# Redesigning a nanobody against a glyoxalase-family protein

The target is a glyoxalase/fosfomycin resistance/dioxygenase domain-containing protein from the Bacteroidota/Chlorobiota group.

Target sequence: MNLTLLVIRSAIPEQLAEFYTLFGLTFDYHRHGNSPYHYSAHIGPTLLEIYPLLKGQEKADTSIRLGFAINEFEQTVADLTLLGATIHQPAVETEWGLMAIVGDPEGRKIELYKETKI

Starting nanobody, numbered sequentially along the chain: QVQLVESGGGLVQPRGSLRLSCAASGFEGKTYILSWYRQAPGKEREMVSTILMSSSFINYSDSVKGRFTISRDNAKNTVYLHMNSLKPEDTAVYYCNARYRSLEPWGQGTQVTVSS

The predicted pose of the binder on its target:
């Protein structure tokens, strides 16, 4: 079984997508049928999509927590720091390897793990 | 191939204003980080302001918040640092820096002097 689709809603979809490109994601901006325009990126077999808020939705749901294993870990954490992103937990060794916790532009907590070379 | 050229430095009175420019070439169509740094005599180089090109992500050091504004003109591939309410402590050589993958080019710097 594979997770094929993850959709998140954002009050600032473009800015959110640009933030996530710092982790190595590449977004396509498009629509399907009558959908609103949205950002779409592949995370392995999973499609991550960032949609604008639903009609009548006042604020984004920011309780979701995402985790990414990334290749350029140290550079990515340094770049996020330079850009003023919230660092909830600086890089620290864990039983799962080197990890940091950052905030996205809407306040979602994002776990970053150093990808072990394969 | 990649080049950063600063301009707009000079002598200015306290509480005055200046606009620095950083013309970037070789980054067309790329998303990169552009920063202004400054170095006063006898001090270490410090970040002043940072922008992620092609986005609205902007950061300022605490010492310049509310006085300095970073902006861009995408058509000219140019980033500006608008400096207002200048103080003698702002006297430094100001450098433009870009970060894109393994590339971290620097400009040659432009002198800003704030004196009465």

Every structure and binding effect here comes from a prediction model, so each is a plausible estimate that has not been measured.

## Round 1: Phe57Leu/Arg99His

With Phe57Leu/Arg99His, predicted binding is weaker than for the starting nanobody, which remains the working design. In the binder's CDR2, Phe57 lies against target Gln15, Glu18, Phe19 and Pro105, whereas the smaller leucine reaches only Phe19. In CDR3, Arg99 forms a salt bridge with target Asp79 and leans on Leu82. Histidine replaces these contacts with hydrogen bonds to target Gln75 and Asp79, while binder Arg101 loses its backbone hydrogen bond to Gln75. Either substitution could account for the decline.

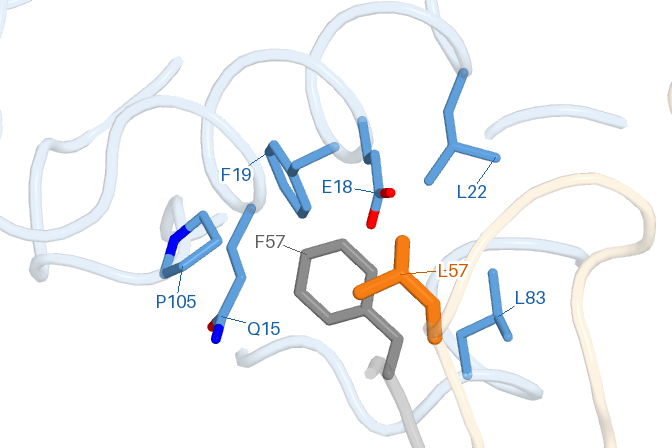
Phe57Leu, with the old side chain in gray, the new one in orange, and target residues including Gln15, Phe19 and Pro105 in blue. Throughout, dashed lines are the polar contacts of just the one model drawn; the discussion ignores those that don't recur across predictions.

## Round 2: Thr50Tyr

Thr50Tyr makes computed binding go down sharply and is discarded. The CDR2 threonine nestles against target Leu82 and Leu83, at the end of a helix. With tyrosine, the model cannot place the nanobody reliably, so there are no new contacts to interpret. A large aromatic ring may simply not fit here.

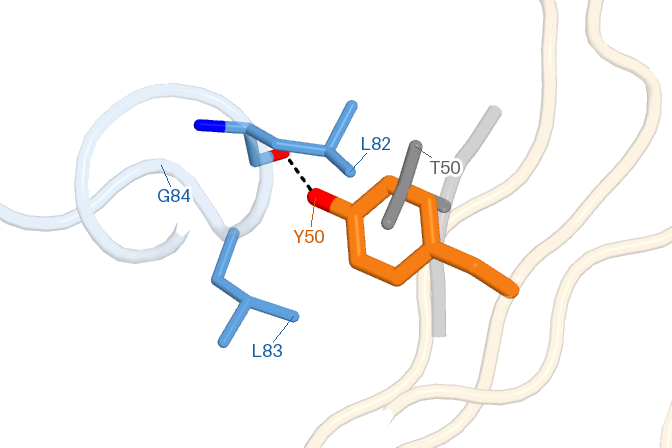
Thr50Tyr beside target Leu82, Leu83 and Gly84.

## Round 3: Thr50Ile/Arg99Ser

Thr50Ile/Arg99Ser underperforms in silico, leaving the working design unchanged. Isoleucine, branched like threonine, keeps the contacts with target Leu82 and Leu83. Ser99 hydrogen-bonds to target Asp79 but offers neither a positive charge nor the reach to touch Leu82. Binder Arg101 again loses its bond to target Gln75, though some packing appears elsewhere. The missing salt bridge is a plausible cause, but the substitutions are not tested separately.

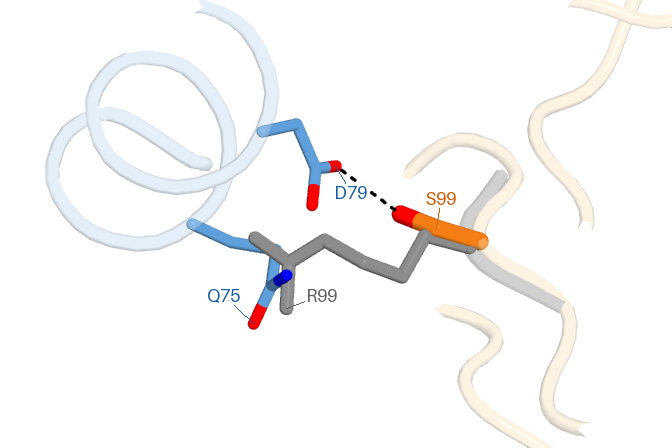
Arg99Ser near target Gln75 and Asp79, with the old binder overlaid on the new pose.

## Round 4: Ile33Leu/Leu52Ile/Ile58Ala/Asn59Tyr

Under Ile33Leu/Leu52Ile/Ile58Ala/Asn59Tyr, the modelled interface deteriorates severely, and the set is dropped. All four original residues sit around target Leu83, although Ile58 only grazes it. Ile33 in CDR1 also touches target Asp79, Leu52 touches Leu22, and Asn59 hydrogen-bonds to the backbone of Leu82. The variant has no dependable docked arrangement. Reshaping so much around one leucine may spoil the fit, but no single substitution can be blamed.

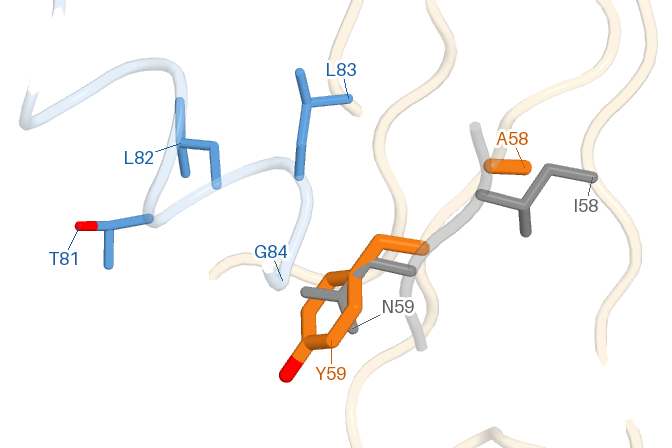
Asn59Tyr and Ile58Ala near target Thr81, Leu82, Leu83 and Gly84.

## Round 5: Leu52Val

Predicted binding is much weaker with Leu52Val, so leucine stays. In CDR2, Leu52 spans target Leu22 and Leu83, while the shorter valine reaches only Leu83. Binder Ile33 also loses touch with target Leu83, and binder Phe57 with target Gln15. Valine appears to give up hydrophobic packing without supplying anything in return.

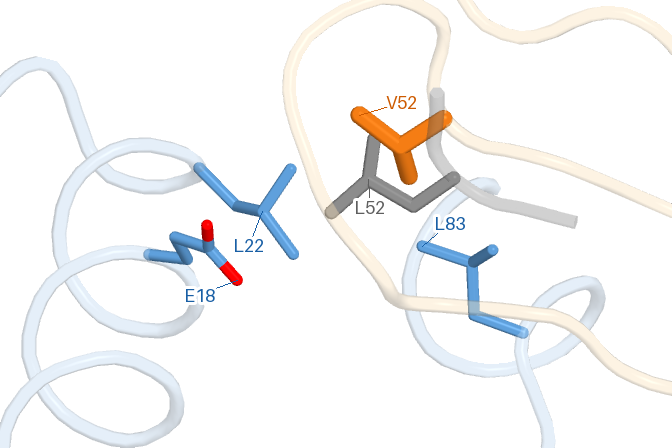
Leu52Val among target Glu18, Leu22 and Leu83.

## Round 6: Leu52Ser

Leu52Ser outperforms the working design in silico and takes its place. Like valine, serine keeps target Leu83 and gives up Leu22, but its hydroxyl adds a hydrogen bond to target Glu18. The neighboring residues join in: the backbones of binder Met53 and Ser54 and the side chain of Ser54 all bond to that glutamate. A carboxylate can accept several hydrogen bonds, and a small donor at position 52 seems to let CDR2 gather around it.

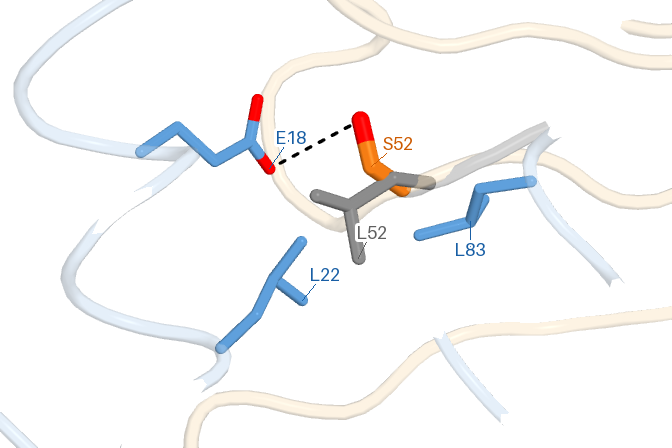
Leu52Ser with target Glu18, Leu22 and Leu83.

## Round 7: Ser52Lys/Ser56Asp/Phe57Tyr/Ser102Asn

Computed binding falls steeply with Ser52Lys/Ser56Asp/Phe57Tyr/Ser102Asn, and none of these is kept. Despite its charge, Lys52 lies along target Leu22 and Leu83 instead of bonding to Glu18. Ser56 hydrogen-bonds to target Gln15 and Glu18 in the working design, but aspartate loses those bonds, perhaps through repulsion by the glutamate. Binder residues 53 and 54 also let go of Glu18. Tyr57 shifts toward target Leu22, and Asn102 in CDR3 makes no lasting contact. The collapse of the Glu18 network is the likeliest explanation.

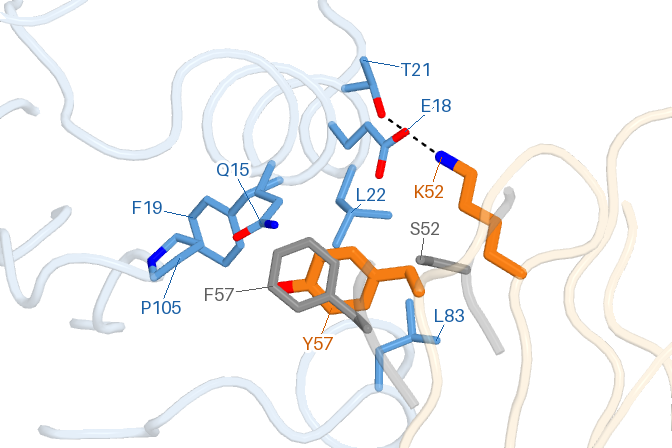
Phe57Tyr and Ser52Lys near target Glu18, Phe19, Leu22 and Leu83.

## Round 8: Arg99Asn

Arg99Asn underperforms by a wide margin in silico and is set aside. Arginine pairs its charge with target Asp79 and rests against Leu82, and a short, neutral asparagine is poorly suited to either job. The model finds no trustworthy placement for the variant. Because this substitution stands alone, it is the clearest evidence that Arg99 matters.

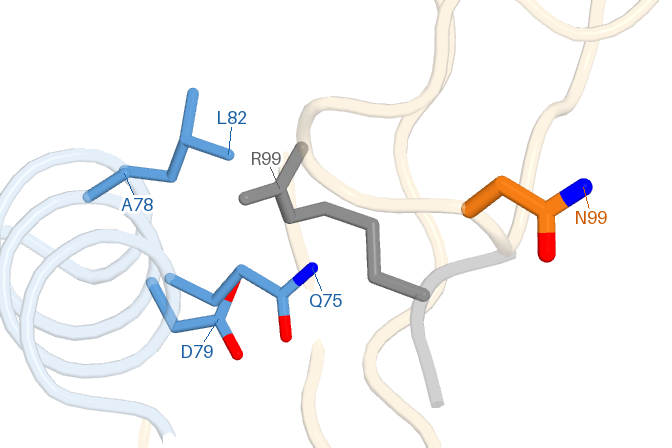
Arg99Asn near target Gln75, Ala78, Asp79 and Leu82, with the variant overlaid on the earlier design's pose.

## Round 9: Met53Asp/Ser54Leu/Ser55Arg/Ser56Arg

The modelled interface deteriorates with Met53Asp/Ser54Leu/Ser55Arg/Ser56Arg, so the working design stands. Backbone hydrogen bonds from these CDR2 positions to target Glu18 survive, but the hydroxyl bonds from Ser54 and Ser56 vanish. Arg56 spreads across target Glu14, Gln15 and Glu18 without forming a salt bridge, and Arg55 remains peripheral. The lost hydroxyls, or the acidic Asp53 beside Glu18, may outweigh the added packing.

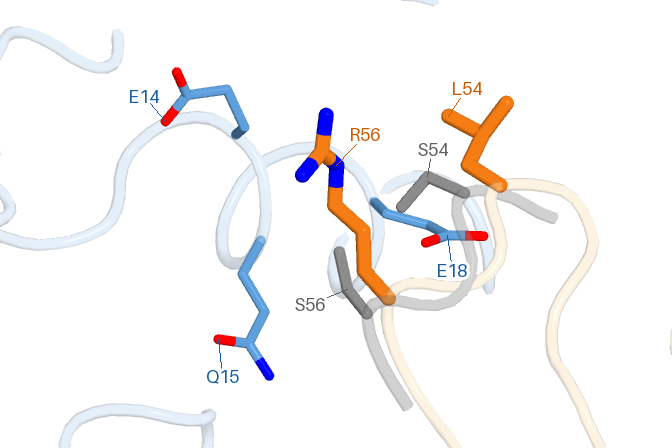
Ser56Arg and Ser54Leu beside target Glu14, Gln15 and Glu18.

## Round 10: Ser55Arg/Arg99Lys/Arg101Gly/Ser102Met

Ser55Arg/Arg99Lys/Arg101Gly/Ser102Met gives far weaker predicted binding and is not carried forward. The nanobody shifts on the target. Lys99 keeps a salt bridge with target Asp79 but touches Leu22 in place of Leu82. Gly101 and Met102 form backbone hydrogen bonds with target Thr26 and Gly24, respectively, while Arg55 has no stable partner. Binder Ile33 loses target Asp79 and Leu83, and binder Thr50 loses Leu82. Keeping the charge pair apparently cannot compensate for the disturbed packing.

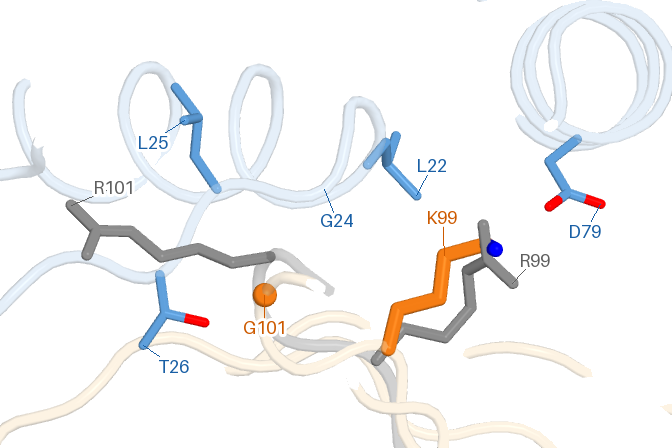
Arg99Lys and Arg101Gly with target Leu22, Gly24, Thr26 and Asp79, the old binder overlaid on the new pose.

## Round 11: Thr31Ser/Met53Tyr

Computed binding goes up with Thr31Ser/Met53Tyr, and this variant becomes the working design. Position 31 in CDR1 has no consistent target contact before or after, and Tyr53 makes the same backbone hydrogen bond to target Glu18 as methionine. Binder Arg101 gains a contact with target Glu72, while binder Ser54 loses its side-chain bond to Glu18. These small changes do not explain the gain.

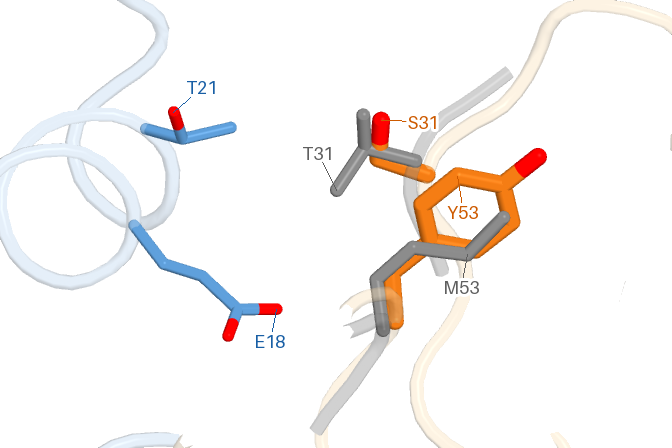
Met53Tyr and Thr31Ser near target Glu18 and Thr21.

## Round 12: Phe57Leu

Phe57Leu on its own leaves predicted binding essentially unchanged, and the working design keeps phenylalanine. Leucine covers target Gln15, Glu18, Phe19 and Leu83 as the ring does, missing only Pro105, and binder Ser54 regains its side-chain bond to Glu18. In this background, a nonaromatic hydrophobic residue seems sufficient.

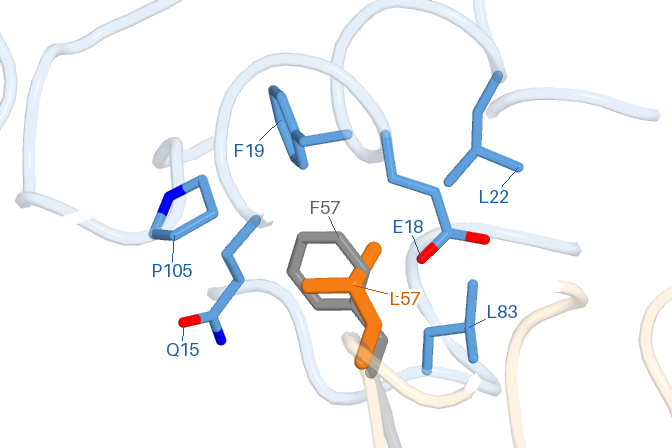
Phe57Leu among target Gln15, Glu18, Phe19, Leu83 and Pro105.

## Round 13: Ile51Leu/Phe57Asn

With Ile51Leu/Phe57Asn, the modelled interface deteriorates greatly, and the pair is rejected. Position 51 only skims target Leu83 with either side chain. Asn57 hydrogen-bonds to target Gln15 and Glu18 but abandons the packing on Phe19, Leu83 and Pro105. Binder Ser54 gains a side-chain bond to Glu18 as Ser56 loses one. Polar contacts probably cannot replace hydrophobic cover at position 57, although Ile51Leu may also contribute.

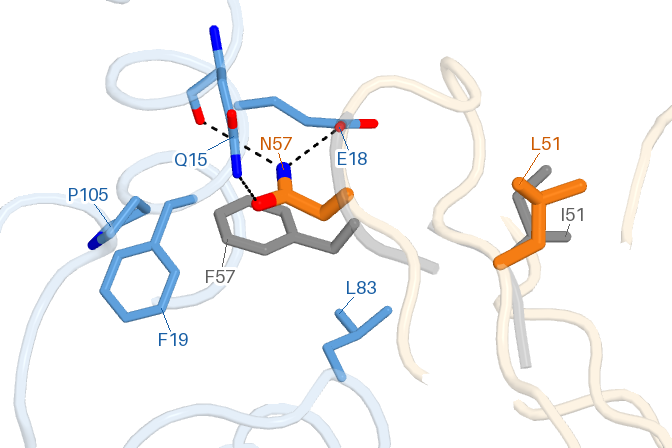
Phe57Asn and Ile51Leu near target Gln15, Glu18, Phe19 and Leu83.

## Round 14: Ser31Thr/Ser52Leu/Tyr53Met/Phe57Leu

Ser31Thr/Ser52Leu/Tyr53Met/Phe57Leu underperforms the working design in silico and does not replace it. Three of these substitutions restore starting residues. Leu52 recovers target Leu22, and both it and Thr31 touch Glu18, while Leu57 holds only Phe19 and Leu83. However, binder positions 52, 53 and 56 all lose their hydrogen bonds to Glu18. As Round 6 suggests, packing against this glutamate seems a poor exchange for bonding to it.

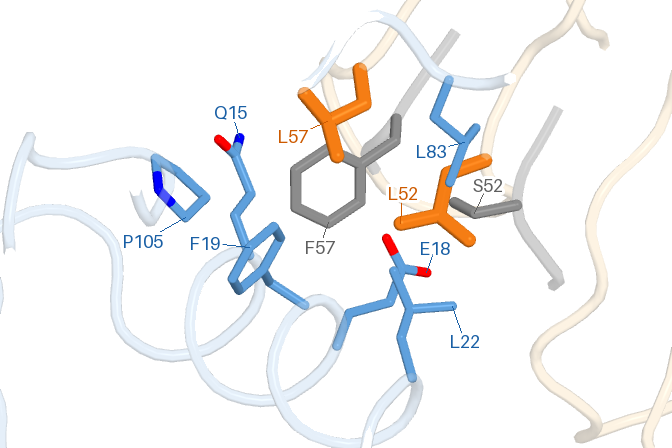
Phe57Leu and Ser52Leu near target Glu18, Phe19, Leu22 and Leu83.

## Round 15: Ser55Gly

Computed binding holds about level with Ser55Gly, so serine stays. This CDR2 position hardly meets target Glu18 in either form. Binder Ser54 gains a side-chain bond to Glu18, Ser56 loses a backbone bond to it, and Arg101 moves off target Glu72. The side chain at position 55 appears to contribute little.

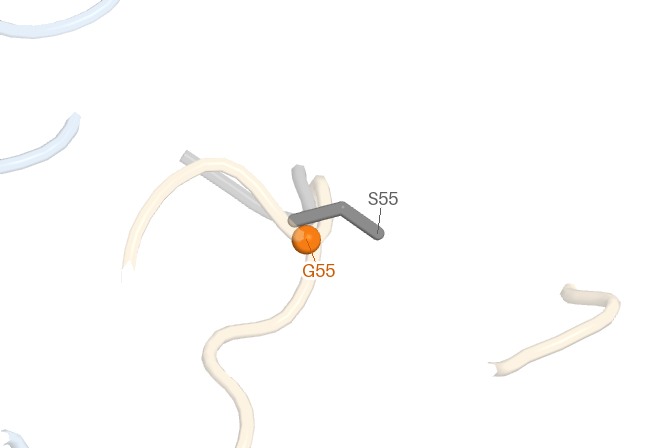
Ser55Gly, with no target residue close enough to be drawn.

## Round 16: Tyr53Pro/Ser54Lys/Phe57Leu/Glu104Asn

The modelled interface improves with Tyr53Pro/Ser54Lys/Phe57Leu/Glu104Asn, and all four are adopted. Proline has no backbone NH, so position 53 gives up its hydrogen bond to target Glu18. Lys54 retains serine's backbone bond and packing there, Leu57 narrows its contacts to target Phe19 and Leu83, and position 104 in CDR3 stays clear of the target. The contacts offer no obvious reason for the gain. Proline may stiffen the loop, or a more positive binder may suit this acidic surface, but neither effect is isolated.

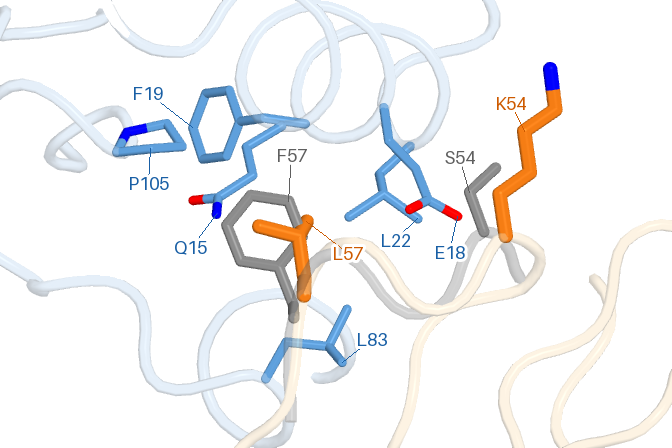
Phe57Leu and Ser54Lys near target Glu18, Phe19 and Leu83.

## The resulting design

The best design overall comes from Round 16 and carries Thr31Ser/Leu52Ser/Met53Pro/Ser54Lys/Phe57Leu/Glu104Asn relative to the start. Its predicted binding is far stronger than the starting nanobody's, and its interface is modelled with confidence.

Final sequence: QVQLVESGGGLVQPRGSLRLSCAASGFEGKSYILSWYRQAPGKEREMVSTISPKSSLINYSDSVKGRFTISRDNAKNTVYLHMNSLKPEDTAVYYCNARYRSLNPWGQGTQVTVSS

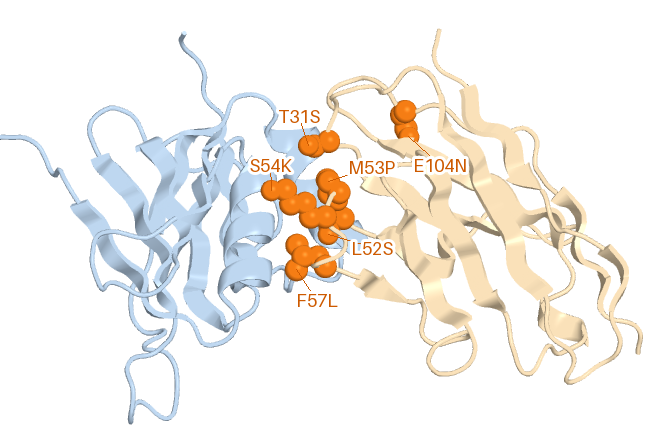
The whole final complex, with the target in pale blue, the binder in pale orange, and side chains that differ from the start as orange spheres.

## What this target wants from a binder

The predictions favor a ring of hydrogen-bond donors around target Glu18, supplied by binder Ser52, Ser56 and the backbone at position 54. Positions 53 to 55 allow more side-chain variety. Binder position 57 does best with a hydrophobic residue, phenylalanine or leucine, covering target Phe19 and Leu83.

On the other helix, the predictions favor keeping binder Ile33 and a compact Thr50 against target Leu83, with Asn59 bonding to the backbone of Leu82. Binder Arg99 supplies both charge for target Asp79 and reach to Leu82, and every variant that replaces it fares worse.

The substitutions most clearly disfavored are tyrosine at binder position 50, valine at 52 and asparagine at 99. Evidence from combined substitutions also argues against aspartate at 56, asparagine at 57, and changes that dismantle the Glu18 network or shift the nanobody away from target Leu82 and Leu83.